# Editing a minibinder against MmcQ

The target is the MmcQ protein from Pseudomonadota.

Target sequence: MDRQTLLDYVARRYLTVPEYPWRKHPDYAVLRHRGSGKWYAVLMDVSAAKLGLAGSANVPLANIKAAPDLVQLLRVQTGFLPAYHMNKTHWLSVRLDGSADAETVKALLDGSFALTQAV

Starting binder sequence: NKKKIRFYKAKVIYLEAQIPIVKKIMKKSKSKSEKKKVKKFLKVLLRYYYKYIKLVEEEEKKLKQ

All structures and outcomes here are computed predictions, and none has been tested by experiment.

## Trial 1: position 25

With I to V at position 25, the binder is predicted to hold the target more firmly than the starting design, which is the initial reference. In the binder's first helix, I25 lies against the target's helical L73 and L74. Valine, one carbon shorter, keeps only L73. A smaller hydrophobic group may fit more comfortably, although the contacts alone do not explain the gain. The variant becomes the reference.

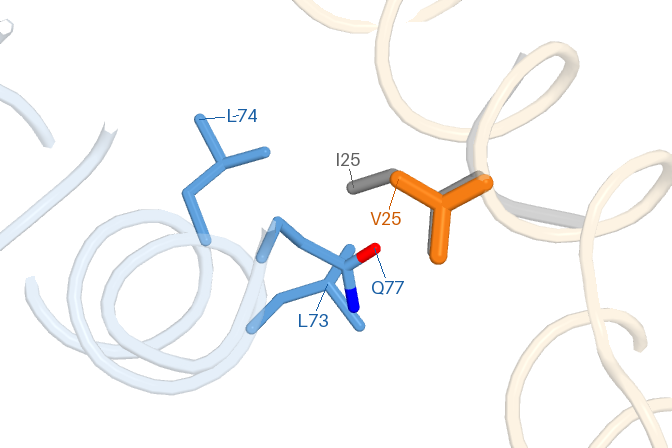
I to V at position 25 beside target L73, L74 and Q77, with the old side chain gray, the new one orange and target residues blue. Only one of the repeated predictions is pictured each time, with dashes for its possible hydrogen bonds; the text counts only contacts that most of the models share.

## Trial 2: positions 6, 13 and 14

The variant with R to Y at position 6, I to M at position 13 and Y to W at position 14 is predicted to be a far worse binder than the reference. All lie in the first helix. Y6 loses the arginine's contact with target V119, while M13 keeps target A114 and also reaches the target's own Y14. Binder W14 still rests on target A67, G111 and L115, but lacks the tyrosine's hydrogen bond to the A67 backbone. Extra bulk may crowd this region, though no single edit can be blamed. The edits are dropped.

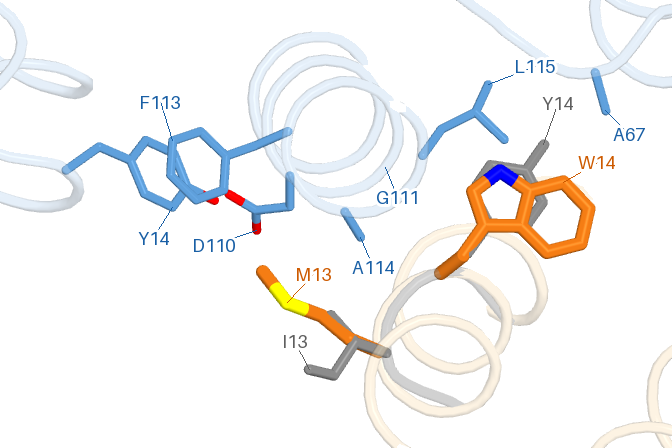
Y to W at position 14 and I to M at position 13, near target Y14, A67, G111, A114 and L115.

## Trial 3: positions 7, 14 and 24

Predicted affinity falls sharply following F to Y at position 7, Y to D at position 14 and K to V at position 24. Y7 loses a faint contact with target V119. D14 gives up the backbone hydrogen bond and only grazes target L115, and a carboxylate is plausibly costly beside so nonpolar a surface. V24 meets target E103 and T104 but cannot replace the lysine's salt bridge to D101. Contacts also shift at binder I13, A17 and Q18, suggesting that the helix sits differently. The reference stands.

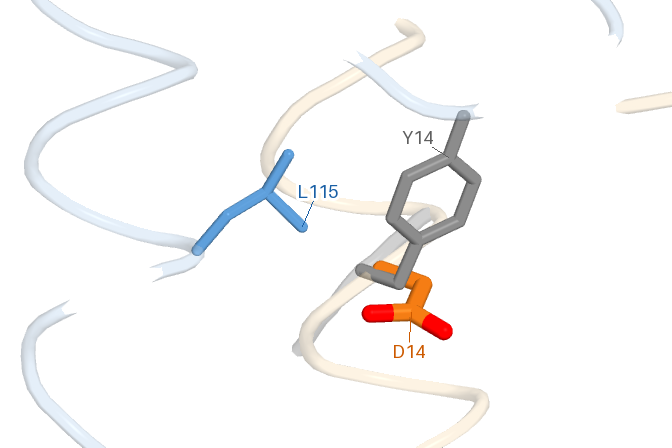
Y to D at position 14 near target L115, with the old binder laid onto the new pose.

## Trial 4: positions 13, 17 and 41

Together, I to T at position 13, A to G at position 17 and F to M at position 41 make the modelled binding worse. T13 loses target A114, and G17 exchanges contact with target D110 for a light touch on A107. In the second helix, M41 keeps target D69 but trades L73 for L70. Binder K24 also packs less against target D101. Threonine and glycine offer less nonpolar surface and favor helices less than the residues they replace, which may contribute. None of the edits is kept.

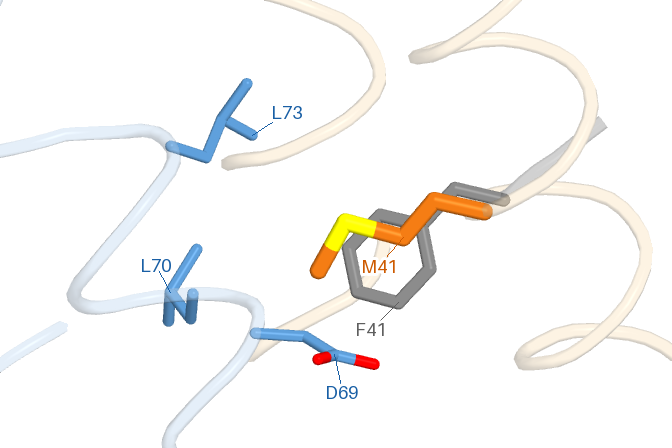
F to M at position 41 beside target D69, L70 and L73.

## Trial 5: position 14

For Y to N at position 14, the predicted verdict is a large improvement. The tyrosine lies across target A67, G111 and L115 and hydrogen-bonds to the backbone of A67, in a loop. Asparagine gives up that packing and bonds instead to the backbone of G111, in a helix.

Glycine has no side chain to shield its backbone, so a short amide can approach closely. A compact, neutral hydrogen-bond donor thus seems to suit this site better than a large ring. That reading also fits the variants carrying bulky tryptophan or charged aspartate, although both include other edits. N14 joins V25 in the reference.

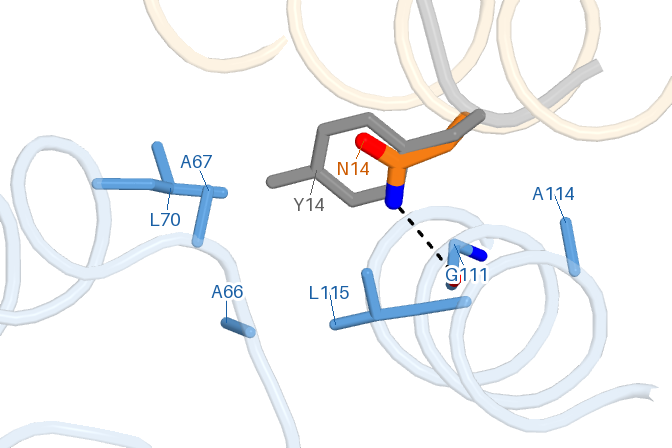
Y to N at position 14, among target A67, L70, G111, A114 and L115.

## Trial 6: positions 18, 24 and 41

Combining Q to E at position 18, K to L at position 24 and F to W at position 41 gives a large predicted loss of affinity. E18, in the first helix, keeps target L70 but brings a negative charge close to target D69. L24 touches target E103 and forfeits the salt bridge to D101. W41 retains target D69 and L73 but loses L70. Among other shifts, binder N14 loses its hydrogen bond and I21 leaves target T104. A poorer charge match with this acidic surface is a plausible cause, but the effects cannot be separated. The reference is unchanged.

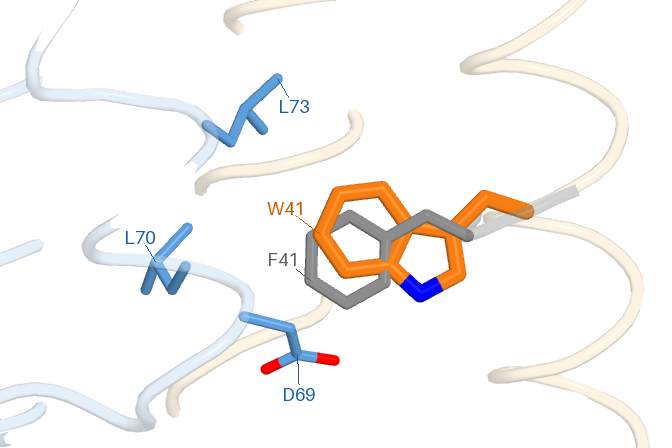
F to W at position 41 beside target D69, L70 and L73.

## Trial 7: positions 7, 18 and 25

With F to L at position 7, Q to I at position 18 and V to T at position 25, the binder is expected to hold the target much less firmly. L7 makes fuller contact with target V119, and I18 stays on L70. T25 keeps target L73 but loses Q77, which the valine reaches in the current reference. Binder I21 also loses target L70. Threonine resembles valine in shape but sets a hydroxyl beside a leucine, which may be unfavorable. Even so, these modest changes do not clearly account for so large a drop. The edits are discarded.

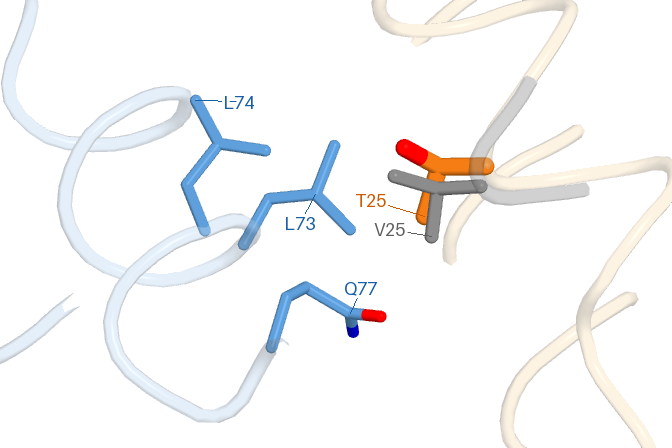
V to T at position 25 near target L73, L74 and Q77.

## Trial 8: position 17

In the prediction, the variant with A to R at position 17 looks like a worse binder than the reference. Alanine rests on target D110. Arginine spreads over target A107, D110 and G111 and forms a salt bridge with D110, but it also approaches the positive charge of target R13. Repulsion, or bulk where the helices run close, may outweigh the new bridge. Additional contacts need not improve a design, and A17 stays.

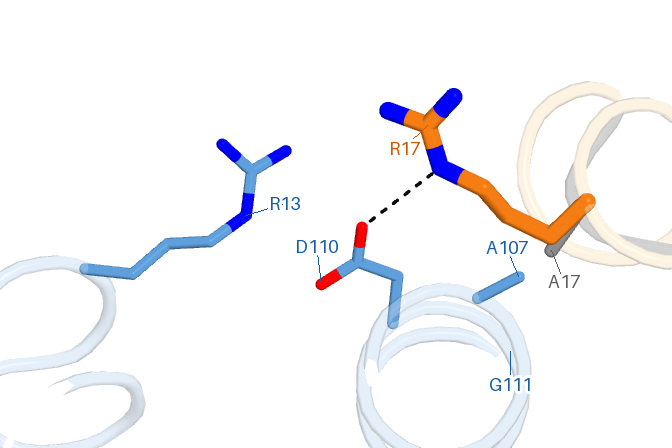
A to R at position 17 among target R13, A107, D110 and G111.

## Trial 9: position 28

Predicted affinity is roughly maintained following K to Q at position 28. The lysine, in the first helix, only brushes target Q77, and glutamine finds no lasting partner. This peripheral position appears to contribute little, so the reference keeps K28.

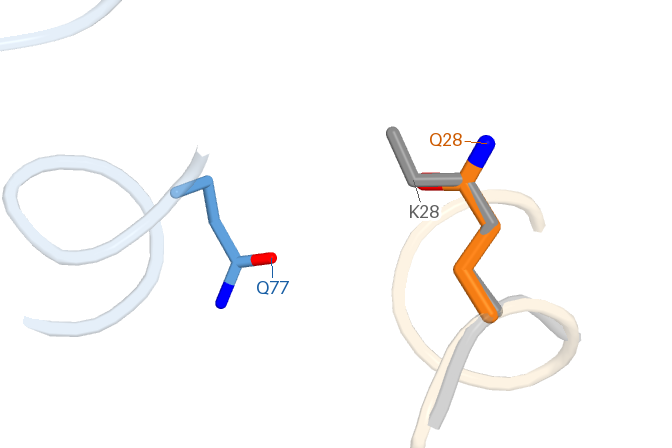
K to Q at position 28 near target Q77.

## Trial 10: positions 18, 21 and 38

Together, Q to M at position 18, I to T at position 21 and V to S at position 38 make the computed binding far worse. The variant cannot be placed reliably on the target, so its contacts are unknown. In the reference, Q18 lies on target L70 and V38, in the second helix, skims L73. I21 nestles among target L70, L74, T104, A107 and L108, a largely hydrophobic patch spanning two helices. Putting a smaller, polar threonine there is the likeliest cause, though it is not tested alone. The edits are dropped.

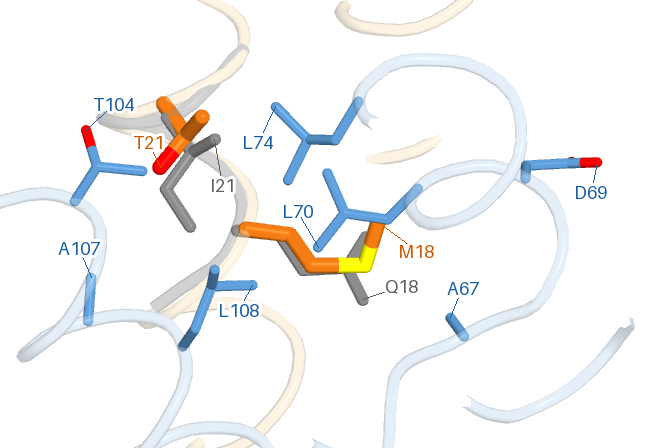
I to T at position 21 and Q to M at position 18 near target L70, L74, T104, A107 and L108, with the variant laid onto the earlier design's pose.

## Trial 11: positions 13, 20 and 41

For I to V at position 13, P to F at position 20 and F to Y at position 41, the predicted verdict is an improvement. V13 preserves the contact with target A114. P20 has no stable partner, whereas F20 lies against target E103 and A107. Y41 keeps target D69 but releases L70 and L73. Binder A17 also loses target D110, and V22 loses L73.

Replacing proline restores a backbone hydrogen-bond donor within the first helix, and the ring covers more of the target. This is an appealing explanation, but the gain belongs to the edits as a group. All three enter the reference.

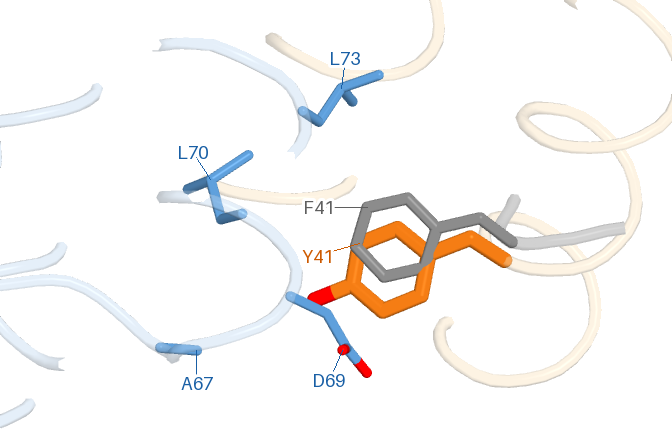
F to Y at position 41 near target A67, D69, L70 and L73.

## Trial 12: positions 24, 28 and 33

Combining K to R at position 24, K to R at position 28 and S to A at position 33 leaves predicted affinity about level. R24 preserves the salt bridge to target D101 and adds contact with E103. R28 turns a marginal contact with D101 into another salt bridge. Position 33, in the second helix, stays clear of the target. Ion pairs at an interface edge compete with water, which may explain why the added bridge brings no clear benefit. The reference stands.

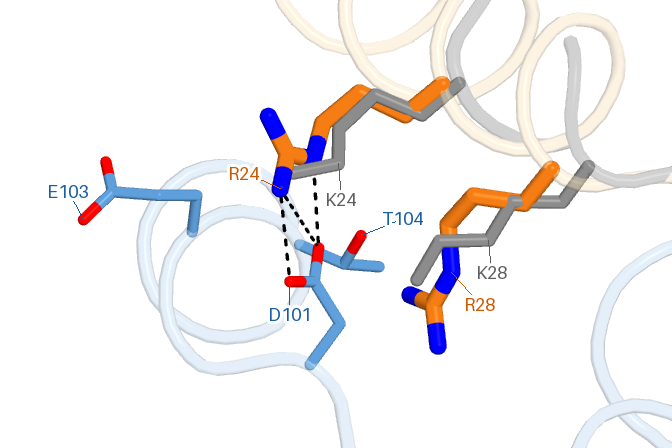
K to R at positions 24 and 28, near target D101, E103 and T104.

## Trial 13: position 24

With K to R at position 24 alone, the binder is predicted to hold the target about as firmly. Arginine again pairs with target D101 and touches E103. Either positive side chain seems adequate for this acidic loop residue, and K24 is retained.

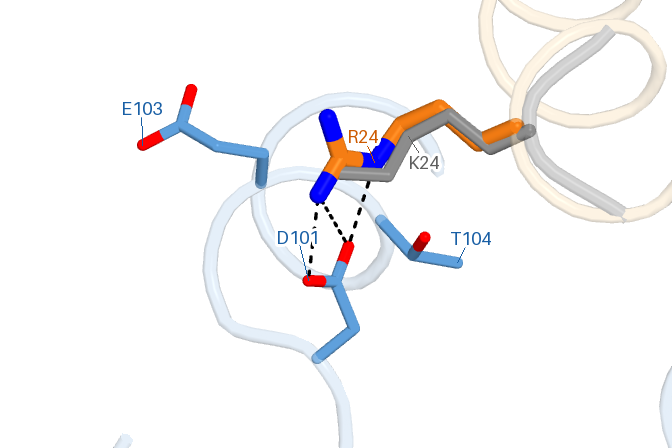
K to R at position 24 beside target D101, E103 and T104.

## Trial 14: positions 12, 38 and 61

The variant with V to A at position 12, V to I at position 38 and K to A at position 61 is modelled as neither a better nor a worse binder. Positions 12 and 61, in the first and second helices respectively, make no steady contact before or after. The longer I38 settles more fully against target L73, and binder Y41 gains a hydrogen bond to the L70 backbone. These additions yield no evident net gain, and the edits are not kept.

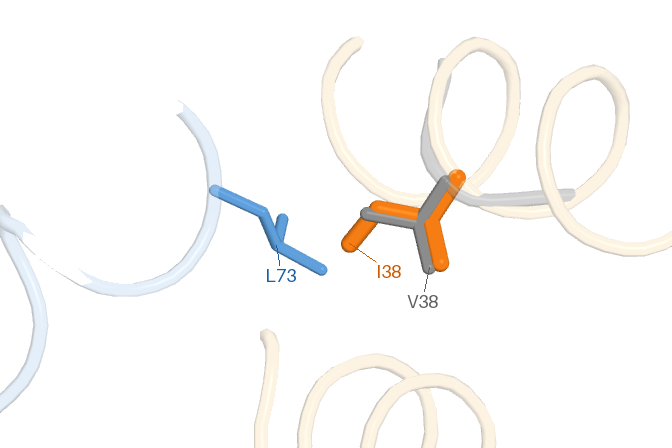
V to I at position 38 beside target L73.

## Trial 15: positions 24, 38 and 61

Predicted affinity stays about the same following K to R at position 24, V to I at position 38 and K to A at position 61. R24 maintains the bridge to target D101, I38 rests on L73, and A61 remains away from the target. The hydrogen bond from binder Y41 to the target's L70 backbone reappears. Conservative changes at these sites seem tolerated but bring no advantage, so the reference remains.

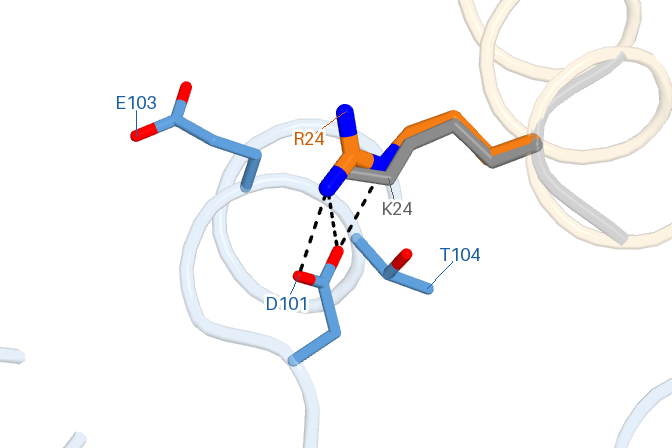
K to R at position 24 near target D101, E103 and T104.

## Trial 16: position 17

Changing A to L at position 17 makes the binder's predicted binding far worse. In this reference alanine rests on target A107, and leucine reaches D110 as well. Binder V22 and V25 gain contacts with target L73 and Q77, respectively. Toward the other end of the helix, however, F7 loses target V119, V13 loses A114, and N14 trades its G111 hydrogen bond for contact with L115. The larger side chain probably wedges that end away from the target. Since arginine also fares worse, limited space is a likely common cause. A17 is retained.

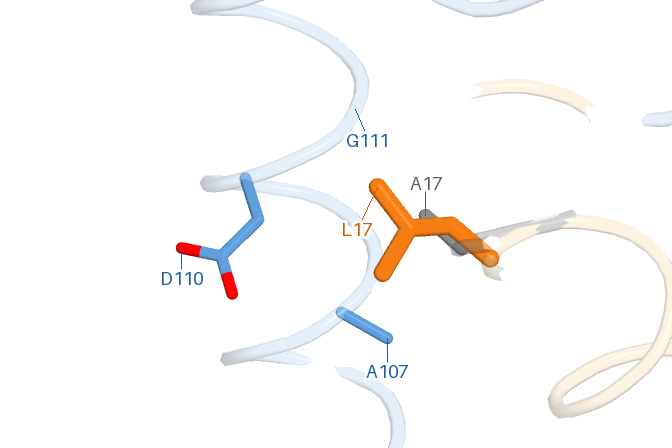
A to L at position 17 beside target A107, D110 and G111.

## The best design

The best design comes from trial 11 and is predicted to bind far better than the start, with a confidently modelled interface. It carries I to V at position 13, Y to N at position 14, P to F at position 20, I to V at position 25 and F to Y at position 41.

Final binder sequence: NKKKIRFYKAKVVNLEAQIFIVKKVMKKSKSKSEKKKVKKYLKVLLRYYYKYIKLVEEEEKKLKQ

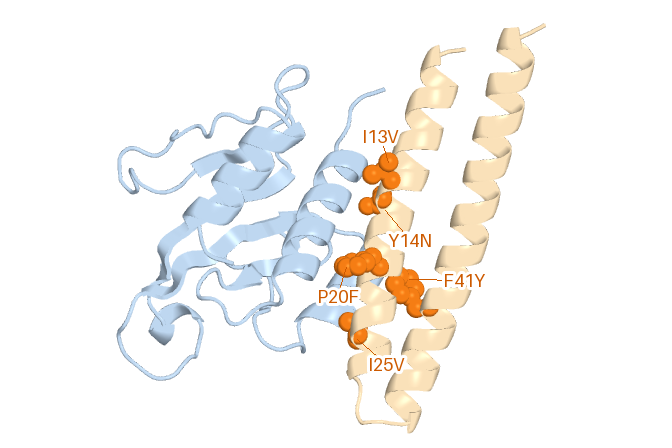
The whole final complex, with the target pale blue, the binder pale orange and the side chains that differ from the start as orange spheres.

## What the predictions favor against MmcQ

The predictions favor a first helix lying close against the target, with hydrophobic I21 in the patch formed by target L70, L74, T104, A107 and L108. The clearest single-edit evidence supports asparagine at position 14, bonding to the target's G111 backbone, alanine at position 17, where room seems scarce, and valine at position 25, against target L73.

Around these, the favored design places F7 on target V119, V13 on A114, neutral Q18 on L70, F20 on E103 and A107, and Y41 on D69, though none of these is tested alone. Lysine and arginine serve about equally at position 24, opposite target D101.

The predictions argue most directly against large side chains at positions 14 and 17. Less certainly, because the edits come in groups, they disfavor acidic residues at positions 14 and 18, polar replacements at positions 21 and 25, and loss of the positive charge at position 24. Added contacts at peripheral positions 28 and 38 bring no clear predicted benefit.